Scientist: The target is a Fido domain-containing protein from Verrucomicrobiota, possibly just one domain of it: MKKVWLSEIPWSVVVETNRLLCAPKGAFHGPTSDGFETTKQLWNKRYTSEMELNQAIQLCRECHRLAPFCNFNGNTFVAIIRTIIGNLDLSPDLSVALRSLAGHIVAGISTPEEEKQLLELIDRHIPTRHD

The starting design is a 69-residue minibinder: SEDEREYRRTMREAKRVAEAARRSSGEERERLKRRLRRLLARIKELLRRSGEPPSDDDLELITFFMAVA

The predicted pose of the binder on its target:
Amino acid sequence: MKKVWLSEIPWSVVVETNRLLCAPKGAFHGPTSDGFETTKQLWNKRYTSEMELNQAIQLCRECHRLAPFCNFNGNTFVAIIRTIIGNLDLSPDLSVALRSLAGHIVAGISTPEEEKQLLELIDRHIPTRHD
Amino acid sequence: SEDEREYRRTMREAKRVAEAARRSSGEERERLKRRLRRLLARIKELLRRSGEPPSDDDLELITFFMAVA
């Protein structure tokens, strides 16, 4: 399984990414009472581990659902997963396709066909066991 | 605008520095990280002045810069 770059994205970078989305629009950058600590703990537990790419995508999807921030939760975790994929040294066409499909999944707007296509691309092109 | 041209130049330089930092080690990596942090601070200031959030593509790059720095 190819190691996912998640271990180089600490929770502090996730928080700062949300701030960059919020600040120019004057949107409130702040934690939710129910979601922030739960999501922070989930992220901190998982981000130092080697992950399969689909596991990283599903982590970001779950973090979006948990809504750690008052604004821009989807945009935040879409940016994170796209960054992870963009740094896997994939061919340009494969990287573009995976970033698009993963982004739709994390944003919660994917179709079943897109999810199937993502899994097929991963299975075909992302080798297991080798990092 | 002048700010937009500076933003584009700074983003391009940050990308070069971040990529170089990933390939380097030791004192050279630390020097490149310090430069990246300075470029990143400038990027954040130019975004604040613009009043516009970064595009999705730019946010991806900035997130990468922050992770490397």
């Amino acid at each position: 399984m190819k190691k996912v770059w998640l271990s180089e994205i600490p929770w502090s970078v996730v928080v700062e990414t949300n701030r960059l989305l919020c600040a120019p629009k004057g949107a409130f950058h702040g934690p939710t009472s129910d979601g922030f600590e739960t999501t922070k703990q989930l992220w901190n537990k998982r981000y130092t581990s080697e992950m399969e790419l689909n596991q990283a995508i599903q982590l970001c999807r779950e973090c979006h659902r948990l809504a750690p921030f008052c604004n821009f939760n989807g945009n935040t975790f879409v940016a994170i997963i796209r960054t992870i994929i963009g740094n896997l040294d994939l061919s340009p066409d494969l990287s573009v396709a995976l970033r698009s499909l993963a982004g739709h999944i994390v944003a919660g707007i994917s179709t079943p066909e897109e999810e199937k296509q993502l899994l097929e691309l991963i299975d075909r092109h992302i080798p297991t066991r080798h990092d | 605008s002048e700010d937009e041209r500076e933003y584009r130049r700074t983003m391009r330089e940050a990308k070069r520095v971040a990529e170089a930092a990933r390939r380097s080690s030791g004192e050279e990596r630390e020097r490149l990280k310090r430069r990246l942090r300075r470029l990143l601070a400038r990027i954040k200031e130019l975004l604040r002045r613009s009043g516009e959030p970064p595009s999705d593509d730019d946010l991806e790059l900035i997130t990468f810069f922050m992770a490397v720095a």

Where do they meet?

Colleague: On a largely helical face of the target, with nonpolar V13, L20 and A79 flanked by charged E16, R19, R82 and R99. The binder's third helix makes most of the contacts. Every structure and outcome here is computed, not measured.

Scientist: Take the binder mutant L59→Q/E60→K. What do the original residues touch?

Colleague: L59 rests against target T17, L20, L21 and A79, while E60 contacts T83 and forms salt bridges with R82 and R99. Computed binding drops sharply, and no reliable pose emerges. Lysine facing two arginines and glutamine on a greasy patch could each be responsible.

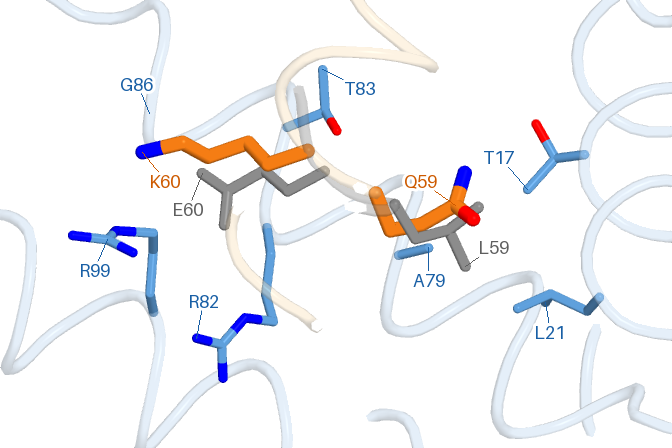
L59→Q/E60→K near target L21, A79, R82 and R99, with old side chains gray, new ones orange and target residues blue. Dashes in these pictures mark polar contacts in a single prediction; the text follows the consensus of the predictions, so the two can differ.

Scientist: What about R22→Q/I62→Y?

Colleague: R22 hydrogen-bonds to target N87, and I62 grazes target L20. Computed binding goes far down, leaving the pose uncertain. Those few contacts don't explain so large a loss.

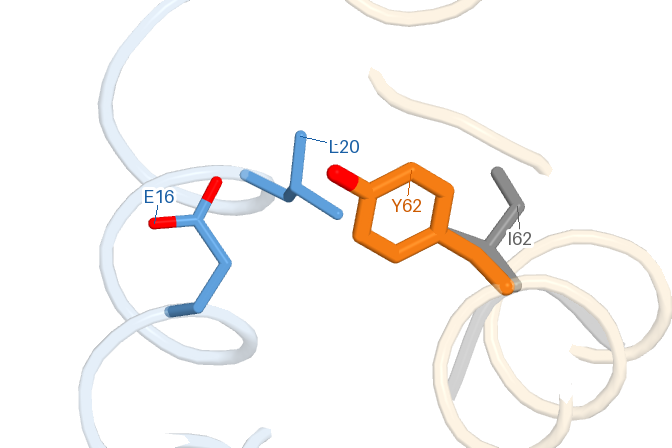
I62→Y beside target E16 and L20.

Scientist: And L59→I/F64→Q?

Colleague: L59 occupies that greasy patch, and F64 lies against target W5 and N87. The pair sends computed binding steeply down, with no dependable pose. Isoleucine's branching may fit poorly, or glutamine may be a weak substitute for the ring.

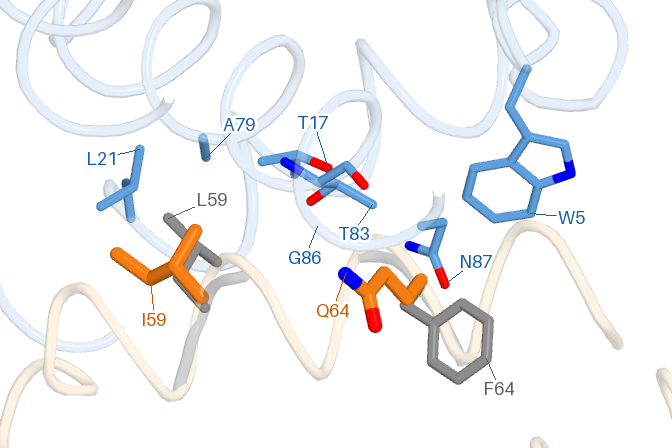
L59→I/F64→Q laid onto the earlier design's pose, near target W5, L21, A79 and N87.

Scientist: Suppose we make F64→Y alone, at that same contact with target W5 and N87.

Colleague: Computed binding holds about level. Tyrosine keeps both partners, so its hydroxyl seems to add little. The starting design stays ahead.

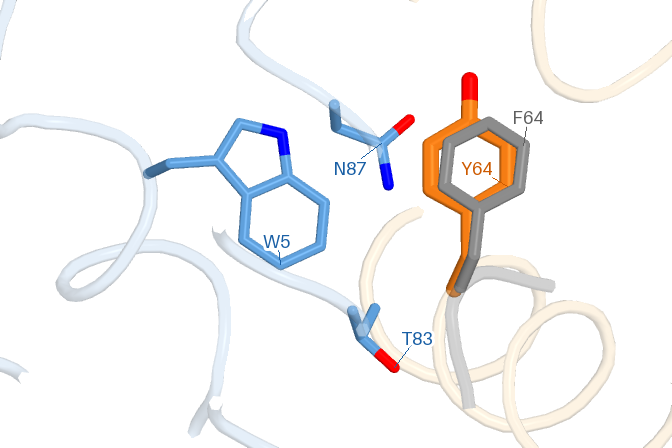
F64→Y with target W5, T83 and N87.

Scientist: How does L47→Y/V68→L fare?

Colleague: L47, in the second helix, has no consistent target contact, and V68 only brushes target W5. Computed binding goes up, making this the best design so far, and both substitutions carry forward. Y47 reaches target L20, whereas L68 makes no lasting contact and binder R22 loses its hydrogen bond. Covering the leucine with a ring plausibly helps, though neither substitution is isolated.

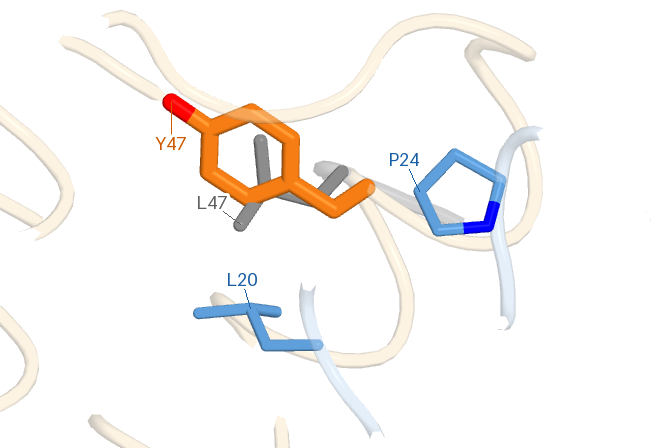
L47→Y near target L20 and P24.

Scientist: On that design, what does T63→R do?

Colleague: T63 hydrogen-bonds to target T17 and nestles against T83. With arginine, computed binding plunges and the binder finds no convincing position. A long, charged side chain probably cannot fit this snug spot between target helices.

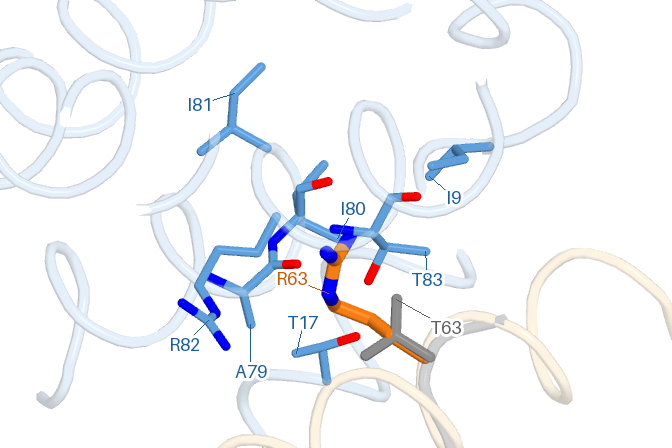
T63→R laid onto the earlier design's pose, among target T17, A79, I80 and T83.

Scientist: And T63→I, replacing the same threonine between target T17 and T83?

Colleague: Computed binding is essentially unchanged, so threonine stays. Isoleucine fits against target T17, A79, I80 and T83 but cannot make the hydrogen bond. Binder D57 also loses a salt bridge to target R82, and binder L59 loses some packing. The gains and losses may cancel.

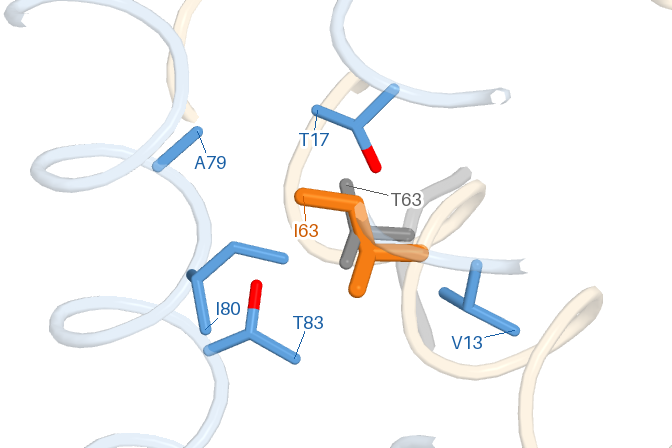
T63→I among target T17, A79, I80 and T83.

Scientist: What happens with R22→F/Y47→R?

Colleague: R22 now hardly reaches target N87, while Y47 covers target L20. There is a large fall in computed binding, and no trustworthy pose. Trading the ring over L20 for a charge is a likely cause, but F22 could contribute.

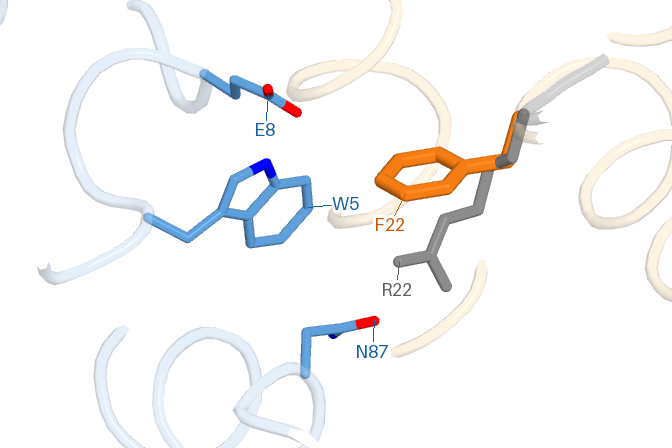
R22→F laid onto the earlier design's pose, near target W5, E8 and N87.

Scientist: What about F64→W, where phenylalanine meets target W5 and N87?

Colleague: Computed binding scarcely moves, and the substitution isn't kept. Tryptophan gains a hydrogen bond to target N87 but leaves W5. The three aromatic residues appear roughly interchangeable here.

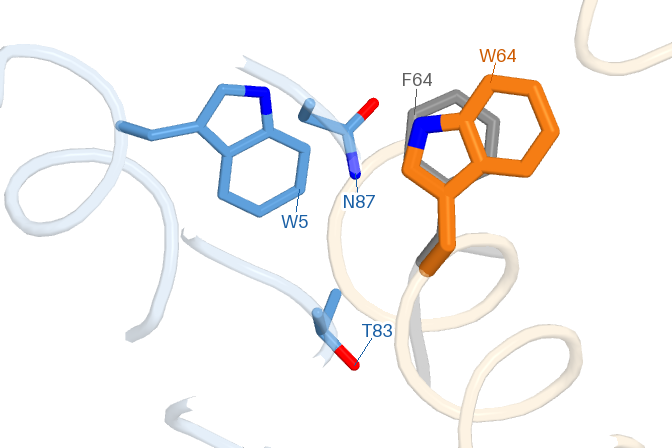
F64→W beside target W5, T83 and N87.

Scientist: Consider K44→F/T63→I.

Colleague: K44 forms a salt bridge with target E16, and T63 still contacts target T17 and T83. Computed binding rises, and both substitutions enter the best design so far. F44 spreads across target E16, R19 and L20, while I63 again sits by target A79 and I80. Since T63→I alone was neutral, F44 likely drives the gain, perhaps with its help. The ring may cover nonpolar surface worth more than the salt bridge, and it removes a positive charge near target R19.

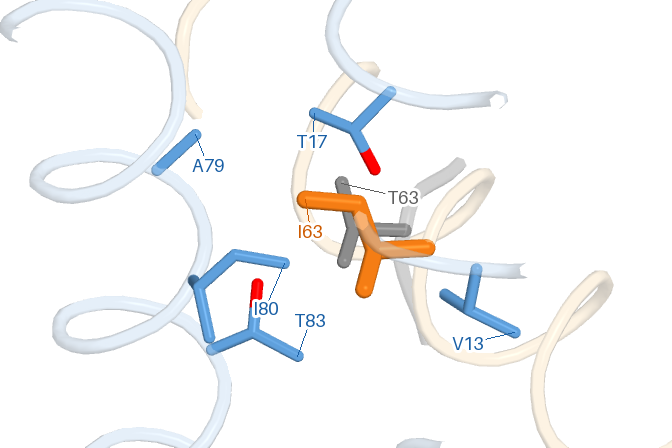
T63→I with target V13, T17, A79, I80 and T83.

Scientist: From there, F44→M/E52→Q?

Colleague: F44 spans target E16, R19 and L20, and E52, in a loop, skims target P24. Down goes computed binding. Methionine retains E16 and L20 but misses R19, while Q52 remains peripheral. That suggests a flat ring against the arginine is useful, although the loop's lost charge might also matter.

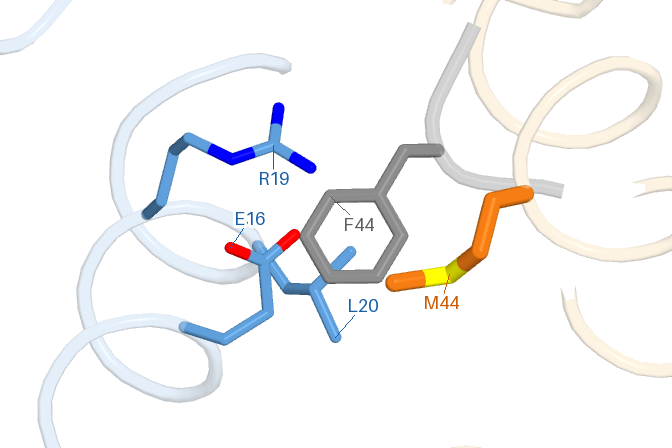
F44→M near target E16, R19 and L20.

Scientist: And F44→W/F64→W?

Colleague: F44 has those same three partners, while F64 by now only grazes target T83 and N87. Computed binding declines. W44 contacts target R19, L20 and A23, and W64 stays marginal. Binder R48 loses target A23, and binder M66 loses target T17. F64→W was neutral earlier, so I suspect the bulk of W44 disturbs the fit.

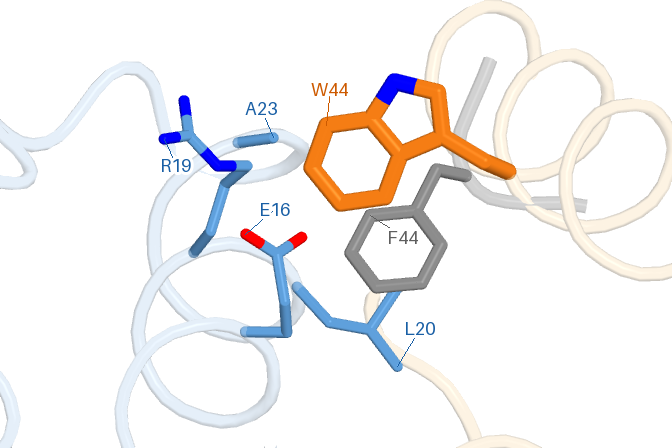
F44→W with target E16, R19, L20 and A23.

Scientist: What does F44→L/E60→D give?

Colleague: F44 covers target E16, R19 and L20, while E60 touches target T83 and bridges both R82 and R99. Computed binding goes down a long way. L44 reaches only L20, and D60 only R82. Both replacements seem too small to span their sites, and their effects can't be separated.

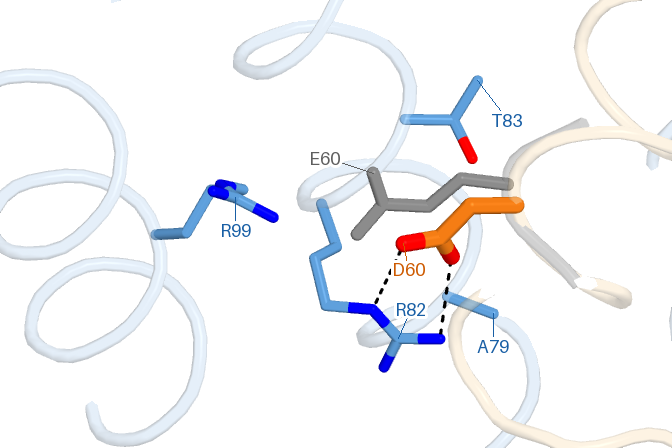
E60→D near target R82, T83 and R99.

Scientist: How about R48→W/I63→W?

Colleague: R48 leans on target A23, and I63 is enclosed by target T17, A79, I80 and T83. The result is a steep drop in computed binding, without a credible pose. Tryptophan probably overfills the space at 63, though W48 may share the blame.

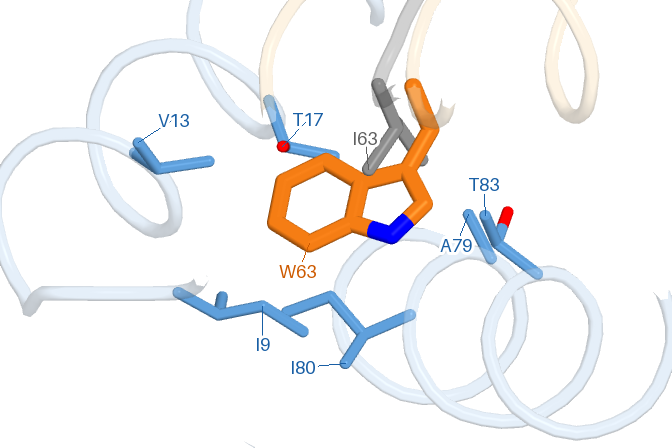
I63→W among target T17, A79, I80 and T83.

Scientist: What about F44→Y, at the contact with target E16, R19 and L20?

Colleague: Computed binding goes up, so Y44 joins the best design so far. It lies over target R19, L20 and A23, and binder M66 gains contact with target L20. Tyrosine may offer a suitable size with a polar tip that tolerates water. Contacts alone don't explain the gain, since W44 touched the same three residues.

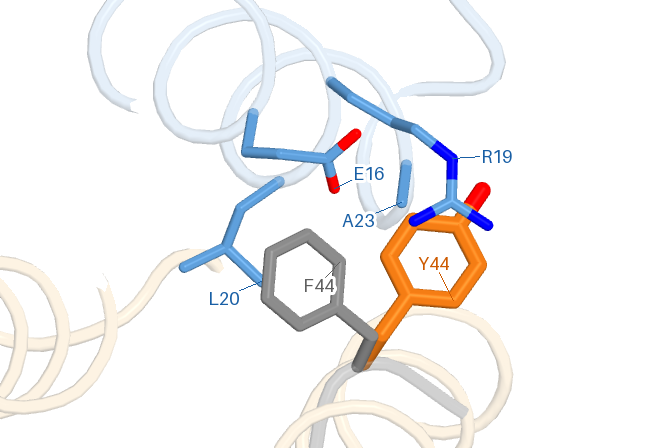
F44→Y beside target E16, R19, L20 and A23.

Scientist: Building on that, Y44→W/D56→E?

Colleague: Y44 covers target R19, L20 and A23, and D56 forms a salt bridge with target R82. Computed binding falls heavily. E56 preserves the bridge, but W44 misses A23. Once again binder R48 loses target A23 and binder M66 loses target T17. The repetition points toward tryptophan's bulk, without clearing E56.

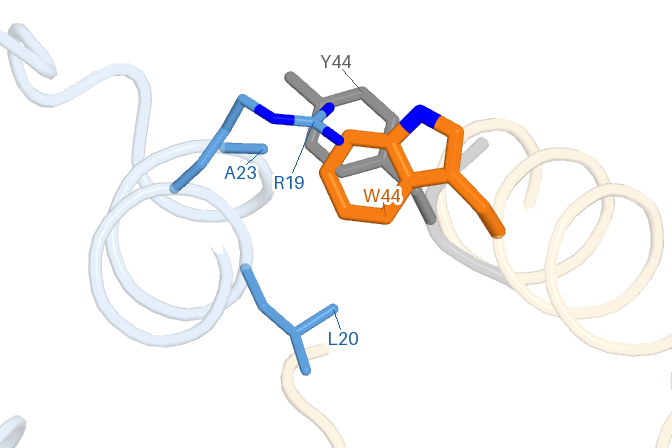
Y44→W near target R19, L20 and A23.

Scientist: And L59→E/I63→S?

Colleague: L59 now rests on target A79, next to I63 in its pocket of target T17, A79, I80 and T83. This mutant takes computed binding far down, and its pose is unresolved. Glutamate puts a charge on nonpolar surface and serine likely leaves a gap; either could undermine the interface.

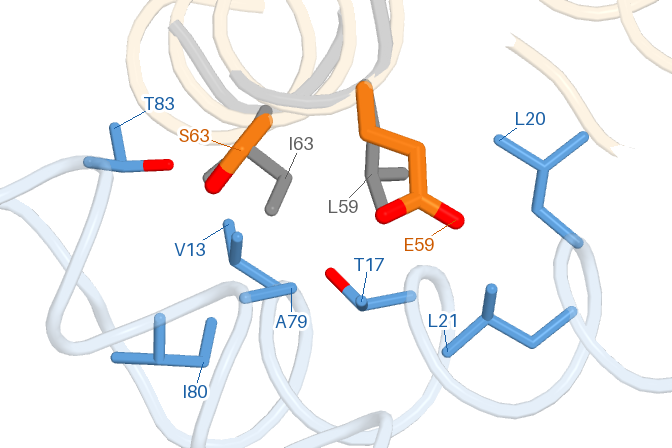
L59→E/I63→S laid onto the earlier design's pose, near target T17, A79, I80 and T83.

Scientist: What about G51→I/F64→E?

Colleague: G51, in the loop, just brushes target P24, and F64 lightly touches target T83 and N87. Computed binding sinks sharply. Both replacements remain peripheral, and binder P53 loses target K25, which hardly accounts for the drop. The loop may need glycine's flexibility, or the ring at 64 may support the binder's own fold.

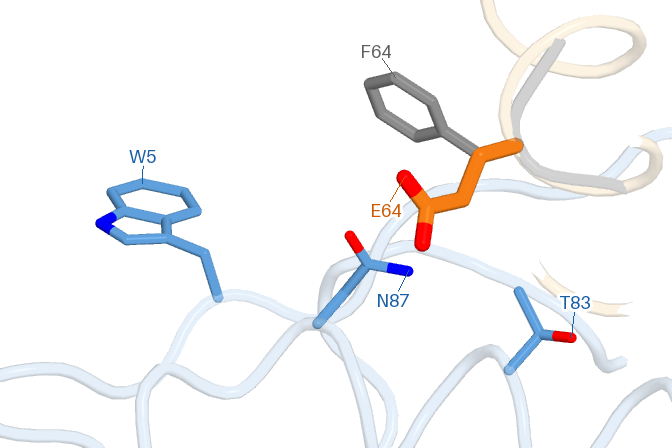
F64→E near target W5, T83 and N87.

Scientist: Which design comes out best overall?

Colleague: The one carrying K44→Y/L47→Y/T63→I/V68→L, with a confidently predicted interface and computed binding far above the start: SEDEREYRRTMREAKRVAEAARRSSGEERERLKRRLRRLLARIYELYRRSGEPPSDDDLELIIFFMALA

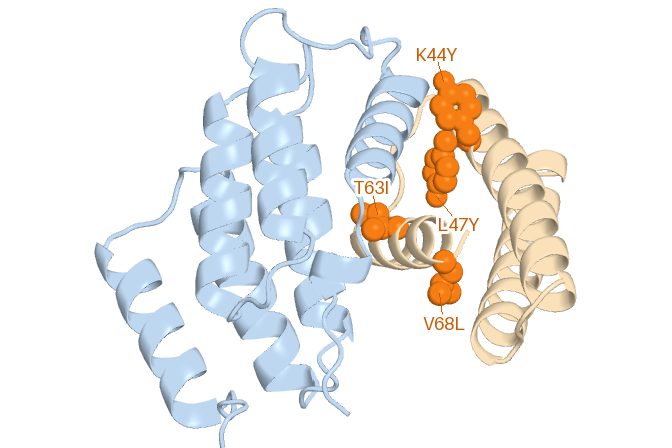
The whole final complex, with the target pale blue, the binder pale orange and side chains that differ from the start as orange spheres.

Scientist: So what does this target want from a binder?

Colleague: The predictions favor covering target L20 and its neighbors. Binder position 44 does best with tyrosine, then phenylalanine, across target R19 and L20. Binder Y47, I62 and M66 also gather around that leucine, with M66 extending to target V13, E16 and T17.

At binder position 63, they favor a compact, branched side chain, isoleucine or threonine, between target T17 and T83, with binder L59 alongside on target A79. Acidic binder residues meet the target's arginines: D56 pairs with R82, and E60 is long enough to reach both R82 and R99. Binder position 64 accepts phenylalanine, tyrosine or tryptophan.

The clearest thing to avoid is arginine at binder position 63. With less certainty, because these substitutions came in pairs, the predictions also disfavor tryptophan at 44 or 63, nonaromatic residues at 44, 47 or 64, replacing leucine at 59, and shortening the side chain or reversing the charge at 60.